# Exploring an antibody interface with ComE operon protein 1

The target is ComE operon protein 1 from Acidithiobacillus: MRRGKTARQGLWLGLVSLCMMAAGAWAQAAGTGCPVAVDINHADAARLRCLPGIGEKRSAAIIAFREAHGPFPGPASLAAVLGPKMAQTLRARVVVTPVSR

The starting antibody Fv, with its heavy (HC) and light (LC) chains each numbered sequentially: VH: DVQLQESGPSLVKPSQTLSLTCSVTGDSSRKPIRSWIRKFPGNRLEYMGFVFENDNVLYNPSLKSRISITRDTSKNQYYLDLNSVTTEDTATYYCANFMFDYWGQGTLVTVSA VL: DIVLTQSPATLSVTPGNSVSLSCRASQSSNNGRHWYQQKSHESPRLLIKYTSQLASGIPSRFSGSGSGTDFTLSINSVETEDFGMYFCQQEGDDGYTFGGGTKLEIK

This is the structural model for those sequences.
Amino acid sequence: MRRGKTARQGLWLGLVSLCMMAAGAWAQAAGTGCPVAVDINHADAARLRCLPGIGEKRSAAIIAFREAHGPFPGPASLAAVLGPKMAQTLRARVVVTPVSR
Amino acid sequence: DVQLQESGPSLVKPSQTLSLTCSVTGDSSRKPIRSWIRKFPGNRLEYMGFVFENDNVLYNPSLKSRISITRDTSKNQYYLDLNSVTTEDTATYYCANFMFDYWGQGTLVTVSA
Amino acid sequence: DIVLTQSPATLSVTPGNSVSLSCRASQSSNNGRHWYQQKSHESPRLLIKYTSQLASGIPSRFSGSGSGTDFTLSINSVETEDFGMYFCQQEGDDGYTFGGGTKLEIK
């Protein structure tokens, strides 16, 4: 029966899990920088929250809008979600790239 | 079958307010994004503004002090008001959808004393 | 604001030949270009969105390309129904800008 071998593998997997959790935590701390400009047609909710004033609710609204209406045609169309003042405030931090093939 | 139809006066005097209505048929169950565009003599196109499904607006900055775009969802109608018109506001006025993929037939408005 | 300059202003072509229409922006941008056709006595029709995507129902003889400041609408094997005005359009800082148009006419 391989249960003894499995118990040893379980301990080894436990040590590997601790190492992976530590590596995962270190990678998160090292790699969390926000881009200078956010592509509102491709960014996920976490990337959208790099924008000033964009939290959980507004990032979800941006994603919901582009899913319902298709990709944003350009940065000013954020006014549909955020109003014209906030859309203009974010203009320098937002880009719109064409949907790739 | 969605149709957009502009209506309103064809002649407006300088300093008055130009008021147009866009009536939509064939799609009364939605709150679509609507825009106004105008075409000047000489074929120059100019977007005027949008009203979005949450009633936010986006106006062309050159018109911002003079323009109002509103809607009445119960009538499926969209409105353009342009204050203090001059002869330079003479144009064909269109209503359209988001991305300008559906356009009305247009209505010519002449501003003349 | 961004100015879109379309050239040539008028382009004469024999049906069956291919043409390219130019749209040049005054500033570089990552924003795509949209293209519209307007035939005599008709309203504008969307041809190309986001630089290179055909709008619904548009024939494959139309194509778009470009980046930065220089964008092109191409028509392979022009048909008689293609004559009319062509406009490029871009979203700028505070809204939408159209080019001045190119008239495509029979040679």

All structures and binding effects here come from computation rather than measurement.

## Mutant 1: CDR-H2

HC Asn56Glu lowers predicted affinity. The original asparagine hydrogen-bonds to the backbone of target Ala79. Glutamate is longer, charged and lacks the amide's hydrogen-bond donor, so it may be unable to keep that link, although the mutant cannot be placed reliably enough to check. The starting design remains the baseline.

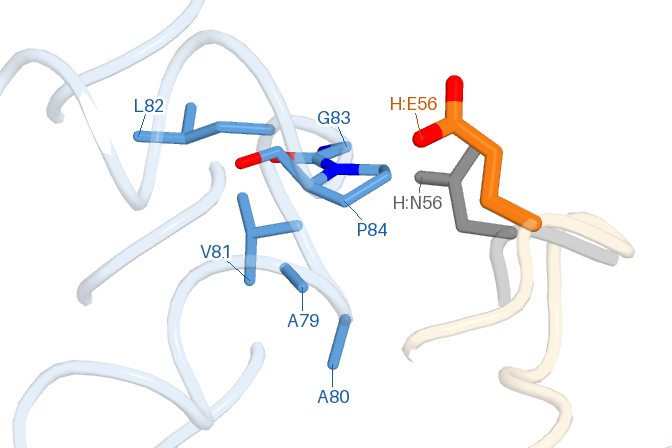
HC Asn56Glu overlaid on the earlier design's pose near target Ala79 and Ala80, with the old side chain gray, the new one orange and target residues blue. These views use one predicted model apiece and draw its polar contacts as dashes; a bond that most other predictions lack is treated as absent in the text.

## Mutant 2: CDR-L3

LC Glu91Asp is predicted to be damaging and is dropped. The glutamate lies against target Gly74, Pro75 and Ala76, hydrogen-bonding to the backbone of Gly74, Ala76 and Ser77. Aspartate keeps the charge but is a carbon shorter. It may fall short of those partners in this setting, but its modelled position is uncertain.

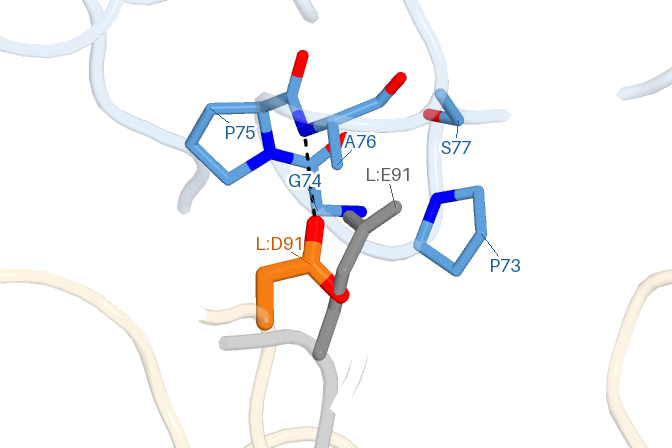
LC Glu91Asp beside target residues Pro73 through Ser77.

## Mutant 3: CDR-H3, L1 and L2

With HC Phe98Leu, LC Asn31Phe and LC Tyr50Val, the antibody is less likely to bind, by the model, so the baseline stands.

Beforehand, HC Phe98 rests on target Phe65, Pro73 and Ser77, and LC Asn31 on target Pro75. LC Tyr50 covers target Pro71, Pro73 and Pro98 and hydrogen-bonds to the Pro71 backbone. Aromatic rings stack well against proline, so removing them may be costly, but no dependable structure emerges and the blame cannot be divided.

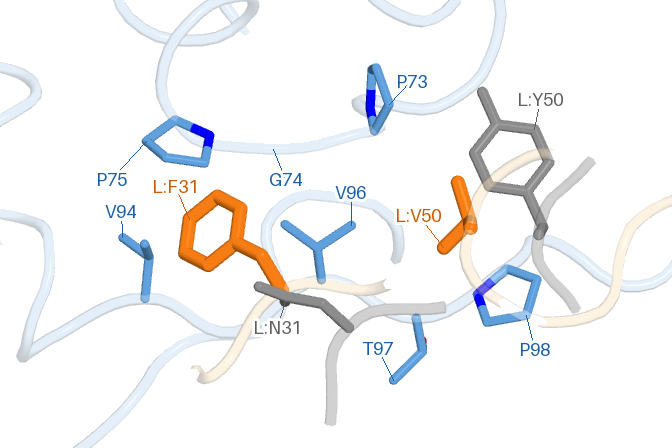
LC Tyr50Val and LC Asn31Phe with target Pro73, Pro75, Val96 and Pro98.

## Mutant 4: CDR-H3 and L3

HC Met99Tyr, LC Glu91Asp and LC Asp93Arg together raise predicted affinity and form the new baseline.

HC Met99 touches only target Pro73. Tyrosine keeps that contact, adds Pro71 and hydrogen-bonds to the target backbone at His69, Gly70 and Pro71. A ring tipped with a hydroxyl seems well suited to this proline-rich loop.

The light chain gives up contacts. LC Asp91 retains the glutamate's packing without its hydrogen bonds, LC Arg93 forfeits the salt bridge to target Arg91, and LC Tyr50 loses its bond to target Pro71. Since LC Glu91Asp is unfavorable alone, the new tyrosine may be compensating, though no mutant isolates it.

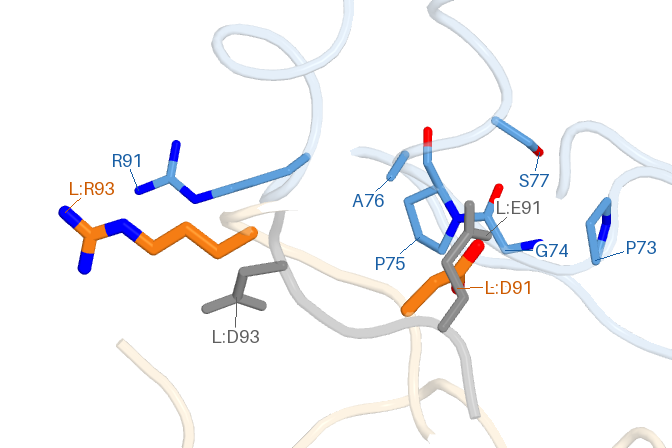
LC Glu91Asp and LC Asp93Arg near target Gly74, Pro75, Ala76 and Arg91.

## Mutant 5: CDR-H2, L2 and L3

The combination of HC Asn54Arg, LC Tyr50Met and LC Asp91Ser is inferior by the score and is set aside.

HC Asn54 hydrogen-bonds to the backbone of target Ala80, whereas arginine finds no lasting partner. LC Met50 still lies on target Pro73, Val96 and Pro98, but lacks the bond that the baseline's tyrosine makes to the Phe72 backbone. LC Ser91 trades packing for a main-chain bond with target Ala76. Gains elsewhere, including a salt bridge from LC Asp94 to target Arg91, apparently do not cover these losses.

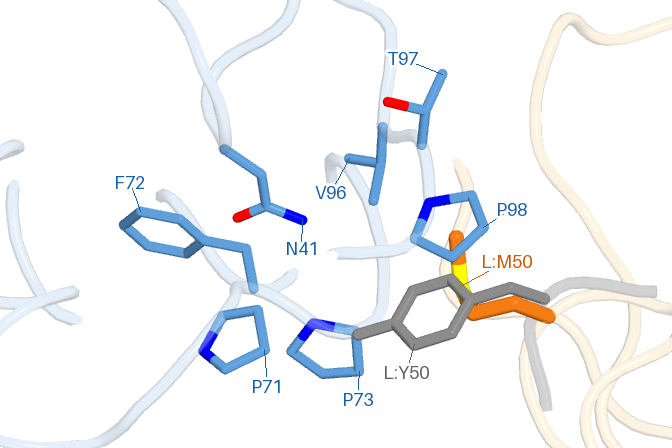
LC Tyr50Met among target Phe72, Pro73, Val96 and Pro98.

## Mutant 6: CDR-H3

HC Phe98Leu alone is predicted to be tolerated, with essentially no change, and the baseline keeps phenylalanine. Leucine still meets target Phe65 and Pro73 but no longer Ser77, while HC Tyr99 stops packing against target Pro71. A sizeable hydrophobic side chain seems sufficient here, which suggests that mutant 3's trouble involves its light-chain substitutions.

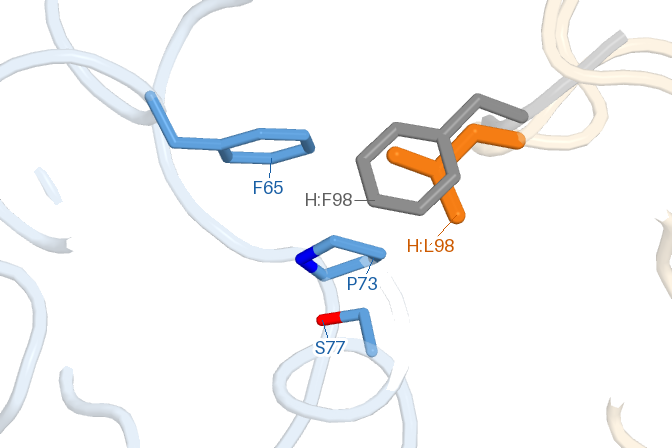
HC Phe98Leu with target Phe65, Pro73 and Ser77.

## Mutant 7: CDR-L1

For LC Gly32Pro, the predicted effect is positive, and proline joins the baseline. Glycine has no persistent contact here, while the proline ring sits against target Val96. Proline also restricts the backbone, so it may steady the loop as well as supply nonpolar surface.

Elsewhere, HC Tyr99 gains packing against target His69 and LC Tyr50 recovers its bond to the target Pro71 backbone, although LC Asn31 loses its bond to the target Val96 backbone.

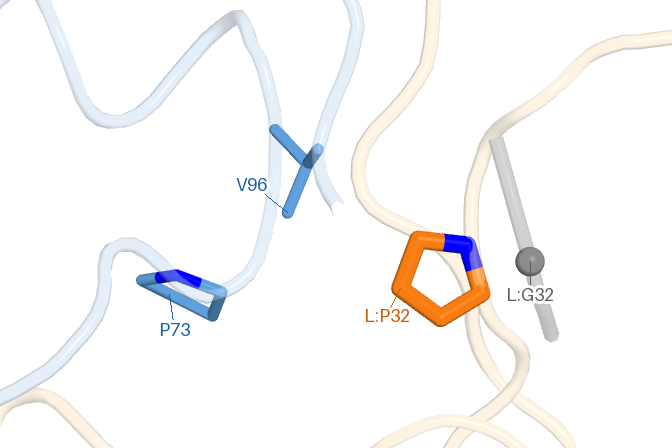
LC Gly32Pro next to target Pro73 and Val96.

## Mutant 8: CDR-L1, L2 and L3

LC Asn31Val, LC Tyr50Phe and LC Gly92Ser are jointly predicted to be advantageous, and all are carried forward.

LC Val31 keeps the contact with target Pro75, now through a nonpolar side chain. LC Phe50 gives up the tyrosine's bonds to the target Pro71 and Phe72 backbone, but extends its packing to Val96 and Thr97. LC Ser92, like glycine, bonds to target Arg91 through its main chain.

Nearby, LC Asp91 gains a salt bridge and a main-chain hydrogen bond to target Arg91, and LC Arg93 settles against target Gln88. Broader hydrophobic contact and the new charge pair could both contribute.

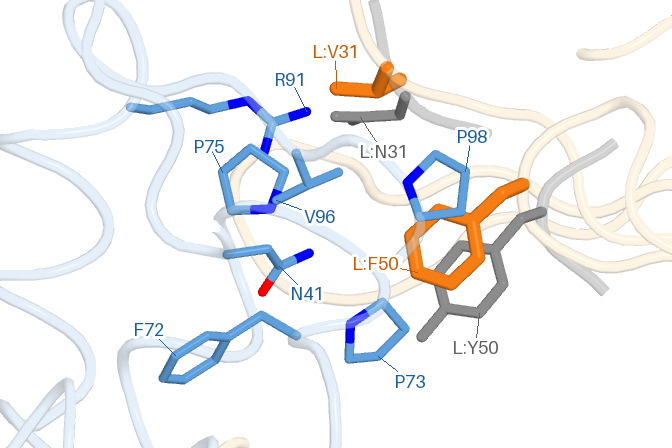
LC Tyr50Phe and LC Asn31Val with target Phe72, Pro73, Pro75, Arg91 and Val96.

## Mutant 9: CDR-H1 and H2

HC Ile33Gln, HC Phe52Asp and HC Leu58Tyr make predicted affinity much lower, and none is kept. In the baseline, HC Ile33 meets target Phe65 and His69, while HC Phe52 and HC Leu58 between them cover target Ala76, Ala79 and Ala80. These helical alanines offer little to polar or charged side chains, a plausible source of the penalty, though the model settles on no trustworthy arrangement.

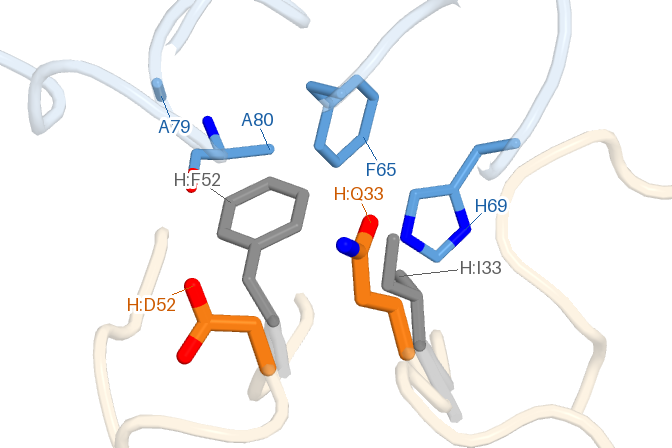
HC Ile33Gln and HC Phe52Asp overlaid on the earlier design's pose, with target Phe65, His69, Ala79 and Ala80.

## Mutant 10: CDR-H2 and L3

For HC Glu53Lys, HC Asn56His and LC Asp91Glu, the predicted effect is strongly negative, leaving the baseline unchanged.

HC Glu53 touches and hydrogen-bonds to target His69. The oppositely charged lysine abandons it and only grazes Ala80. HC His56 turns a glancing contact with target Gly83 into packing, but HC Leu58 comes away from target Ala76 and Ala79. LC Glu91 preserves most of the aspartate's interactions, including the salt bridge, so the heavy chain is the likelier source of harm.

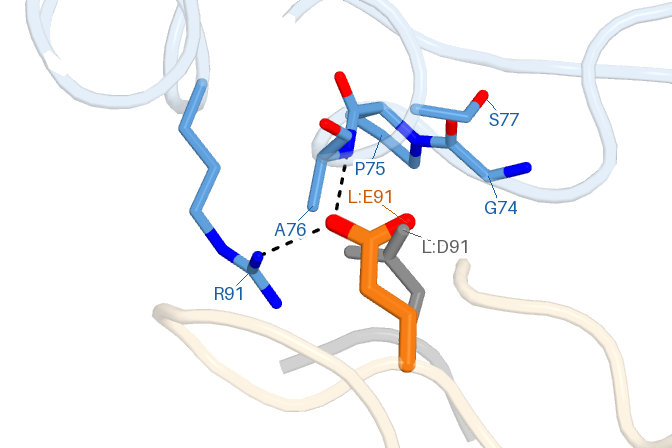
LC Asp91Glu beside target Gly74, Pro75, Ala76 and Arg91.

## Mutant 11: CDR-H2, L1 and L3

A mutant carrying HC Glu53Asp, LC Val31Asn and LC Arg93Asp is inferior to the baseline by the score and is discarded.

HC Asp53 still bonds to target His69, LC Asn31 still meets target Pro75, and LC Asp93 swaps contact with target Gln88 for a salt bridge to Arg91. However, HC Tyr99 loses its packing against target His69, and LC Gln53 its bond to the target Val99 backbone. These mixed changes do not clearly explain the result.

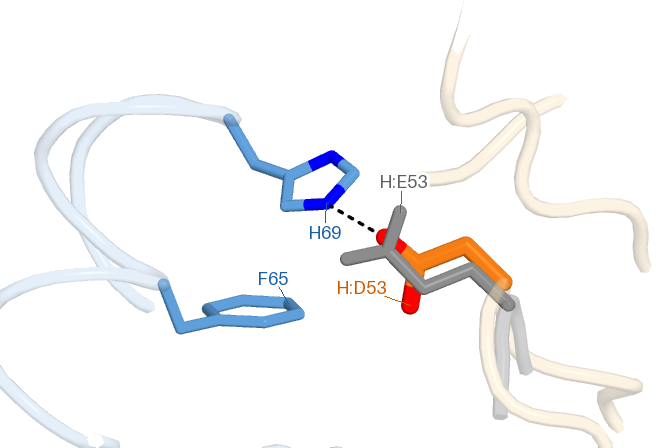
HC Glu53Asp near target Phe65 and His69.

## Mutant 12: CDR-H2 and L1

HC Glu53Thr, HC Leu58Glu and LC Pro32Ile leave the antibody far less likely to bind, by the model, and are not adopted. With no reliable geometry, only the old contacts offer clues. Threonine may be too short to reach target His69, glutamate brings charge to the position facing target Ala76 and Ala79, and isoleucine removes the rigid ring beside target Val96.

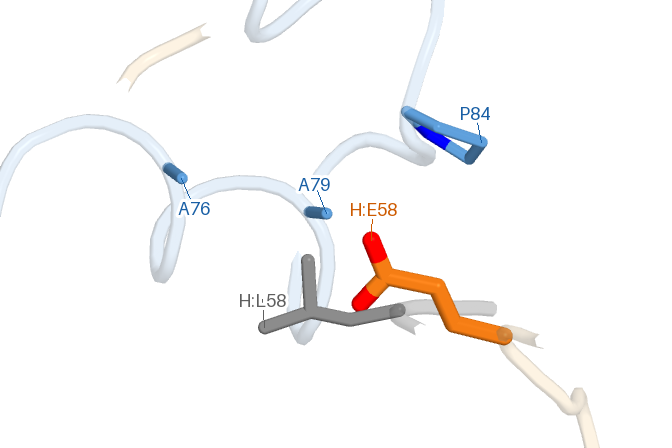
HC Leu58Glu with target Ala76, Ala79 and Pro84.

## Mutant 13: CDR-H3 and L3

HC Phe98Pro, LC Arg93Ser and LC Tyr96Phe are predicted to be severely damaging together, so the baseline holds.

HC Pro98 loses the phenylalanine's hold on target Phe65, Pro73 and Ser77, and neighboring HC Tyr99 loses its bond to the target His69 backbone. Unlike the tolerated leucine, proline may both underfill this site and bend the loop. LC Ser93 touches target Arg91 in place of Gln88, and LC Phe96 meets target Ala76 where tyrosine only skims Pro73 and Ser77, but these contacts evidently do not compensate.

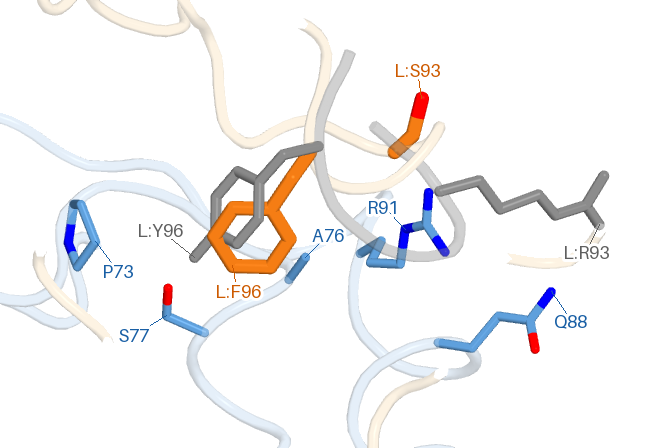
LC Arg93Ser and LC Tyr96Phe near target Ala76, Gln88 and Arg91.

## Mutant 14: CDR-H1, H2 and L3

With HC Ile33Met, HC Leu58Val and LC Arg93Pro, predicted affinity is lower, and the baseline stays.

HC Met33 preserves contact with target Phe65 and His69, while LC Pro93 meets target Pro75 and Arg91 instead of Gln88. The shorter HC Val58 loses target Ala76 and scarcely reaches Ala79, hinting that length matters here as well as hydrophobicity. LC Gln53 also loses its bond to target Val99.

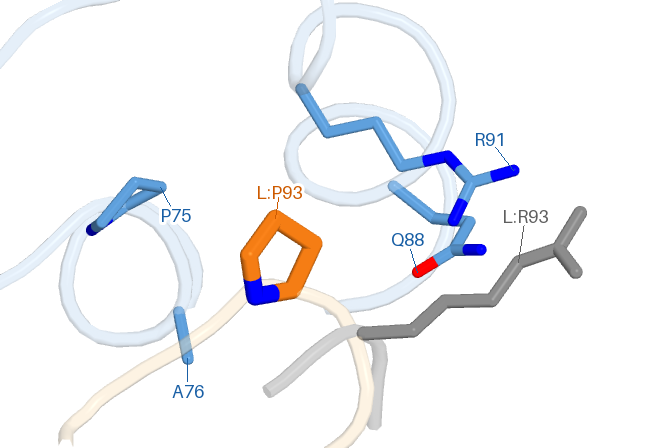
LC Arg93Pro among target Pro75, Ala76, Gln88 and Arg91.

## Mutant 15: CDR-H2, L1 and L2

HC Leu58Tyr, LC Asn30Gly and LC Phe50Leu have a negative predicted effect and are left behind.

LC Leu50 keeps only target Pro71 and Pro98 from the broad patch that phenylalanine covers, while LC position 30 stays peripheral. HC Tyr58 touches target Ala76 but not Ala79. HC Phe50 gains contact with that helix, yet HC Phe52 loses target Ala79 and HC Glu53 lets go of target His69. Either chain could account for the decline.

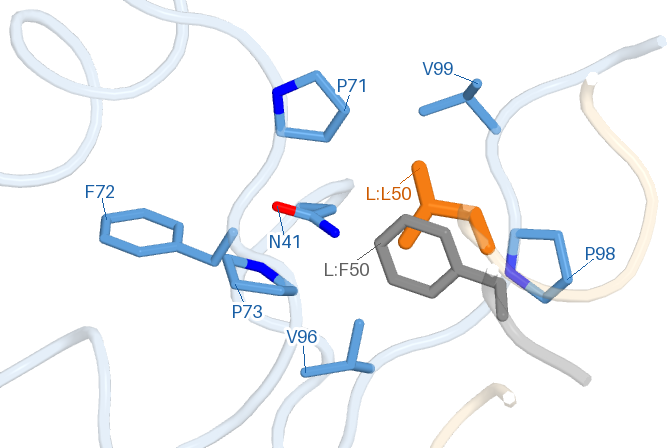
LC Phe50Leu with target Pro71, Phe72, Pro73, Val96 and Pro98.

## Mutant 16: CDR-L1, L2 and L3

Combining LC His34Thr, LC Phe50Tyr and LC Asp91Glu gives a mutant that is far inferior by the score and is not retained.

LC His34 hydrogen-bonds to the backbone of target Pro73, whereas threonine makes no stable contact. LC Tyr50 bonds to the target Phe72 backbone but stops packing against Pro71, Phe72 and Pro73. LC Glu91 lacks the salt bridge to target Arg91, although glutamate keeps it in mutant 10. A loosened grip around target Pro73 is a plausible cause, but no substitution can be singled out.

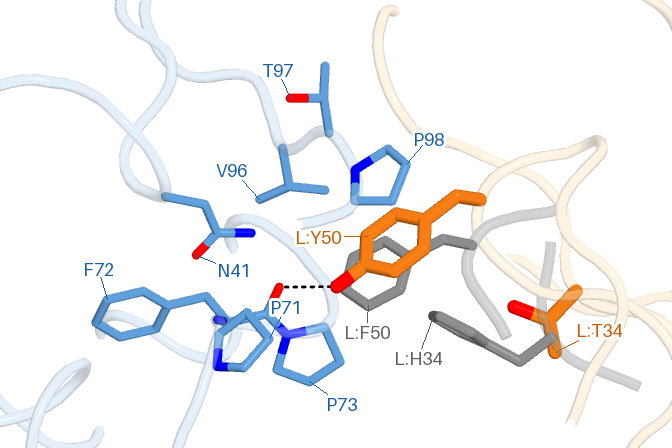
LC Phe50Tyr and LC His34Thr near target Pro71, Phe72, Pro73 and Val96.

## The resulting design

The best design overall is mutant 8: VH: DVQLQESGPSLVKPSQTLSLTCSVTGDSSRKPIRSWIRKFPGNRLEYMGFVFENDNVLYNPSLKSRISITRDTSKNQYYLDLNSVTTEDTATYYCANFYFDYWGQGTLVTVSA VL: DIVLTQSPATLSVTPGNSVSLSCRASQSSNVPRHWYQQKSHESPRLLIKFTSQLASGIPSRFSGSGSGTDFTLSINSVETEDFGMYFCQQDSRDGYTFGGGTKLEIK

It carries HC Met99Tyr plus LC Asn31Val, Gly32Pro, Tyr50Phe, Glu91Asp, Gly92Ser and Asp93Arg. It is far superior to the starting antibody by the score, and its interface is predicted with moderate confidence.

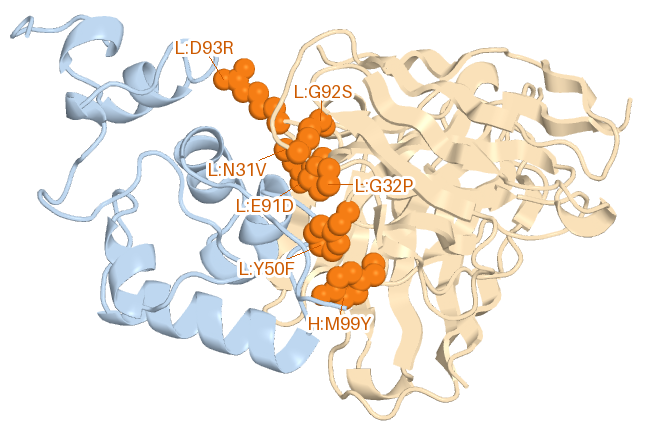
The whole final complex, with the target pale blue, the binder pale orange and side chains that differ from the start as orange spheres.

## What this target wants from a binder

The predictions favor rings against the target's proline-rich loops, at Pro71 to Pro73 and Val96 to Pro98. That means tyrosine at HC 99, phenylalanine at LC 50 and proline at LC 32, though only the proline is supported by a substitution tested alone. They also favor substantial hydrophobic side chains at HC 33, 52, 58 and 98, covering target Phe65 and the helical alanines. At HC 98, leucine serves about as well as phenylalanine.

Around this packing, the favored design pairs HC Glu53 with target His69 and uses HC Asn54, LC His34 and LC Gln53 to hydrogen-bond to the target backbone. It keeps an acid at LC 91, where the preferred length seems to depend on the surrounding residues.

Mostly on the evidence of combined substitutions, the predictions disfavor charge against the target's alanines, lysine at HC 53, proline at HC 98, non-aromatic residues at LC 50 and threonine at LC 34. Glutamate at HC 56 is disfavored on its own. An added salt bridge to target Arg91 does not ensure higher predicted affinity when packing and hydrogen bonds are lost elsewhere.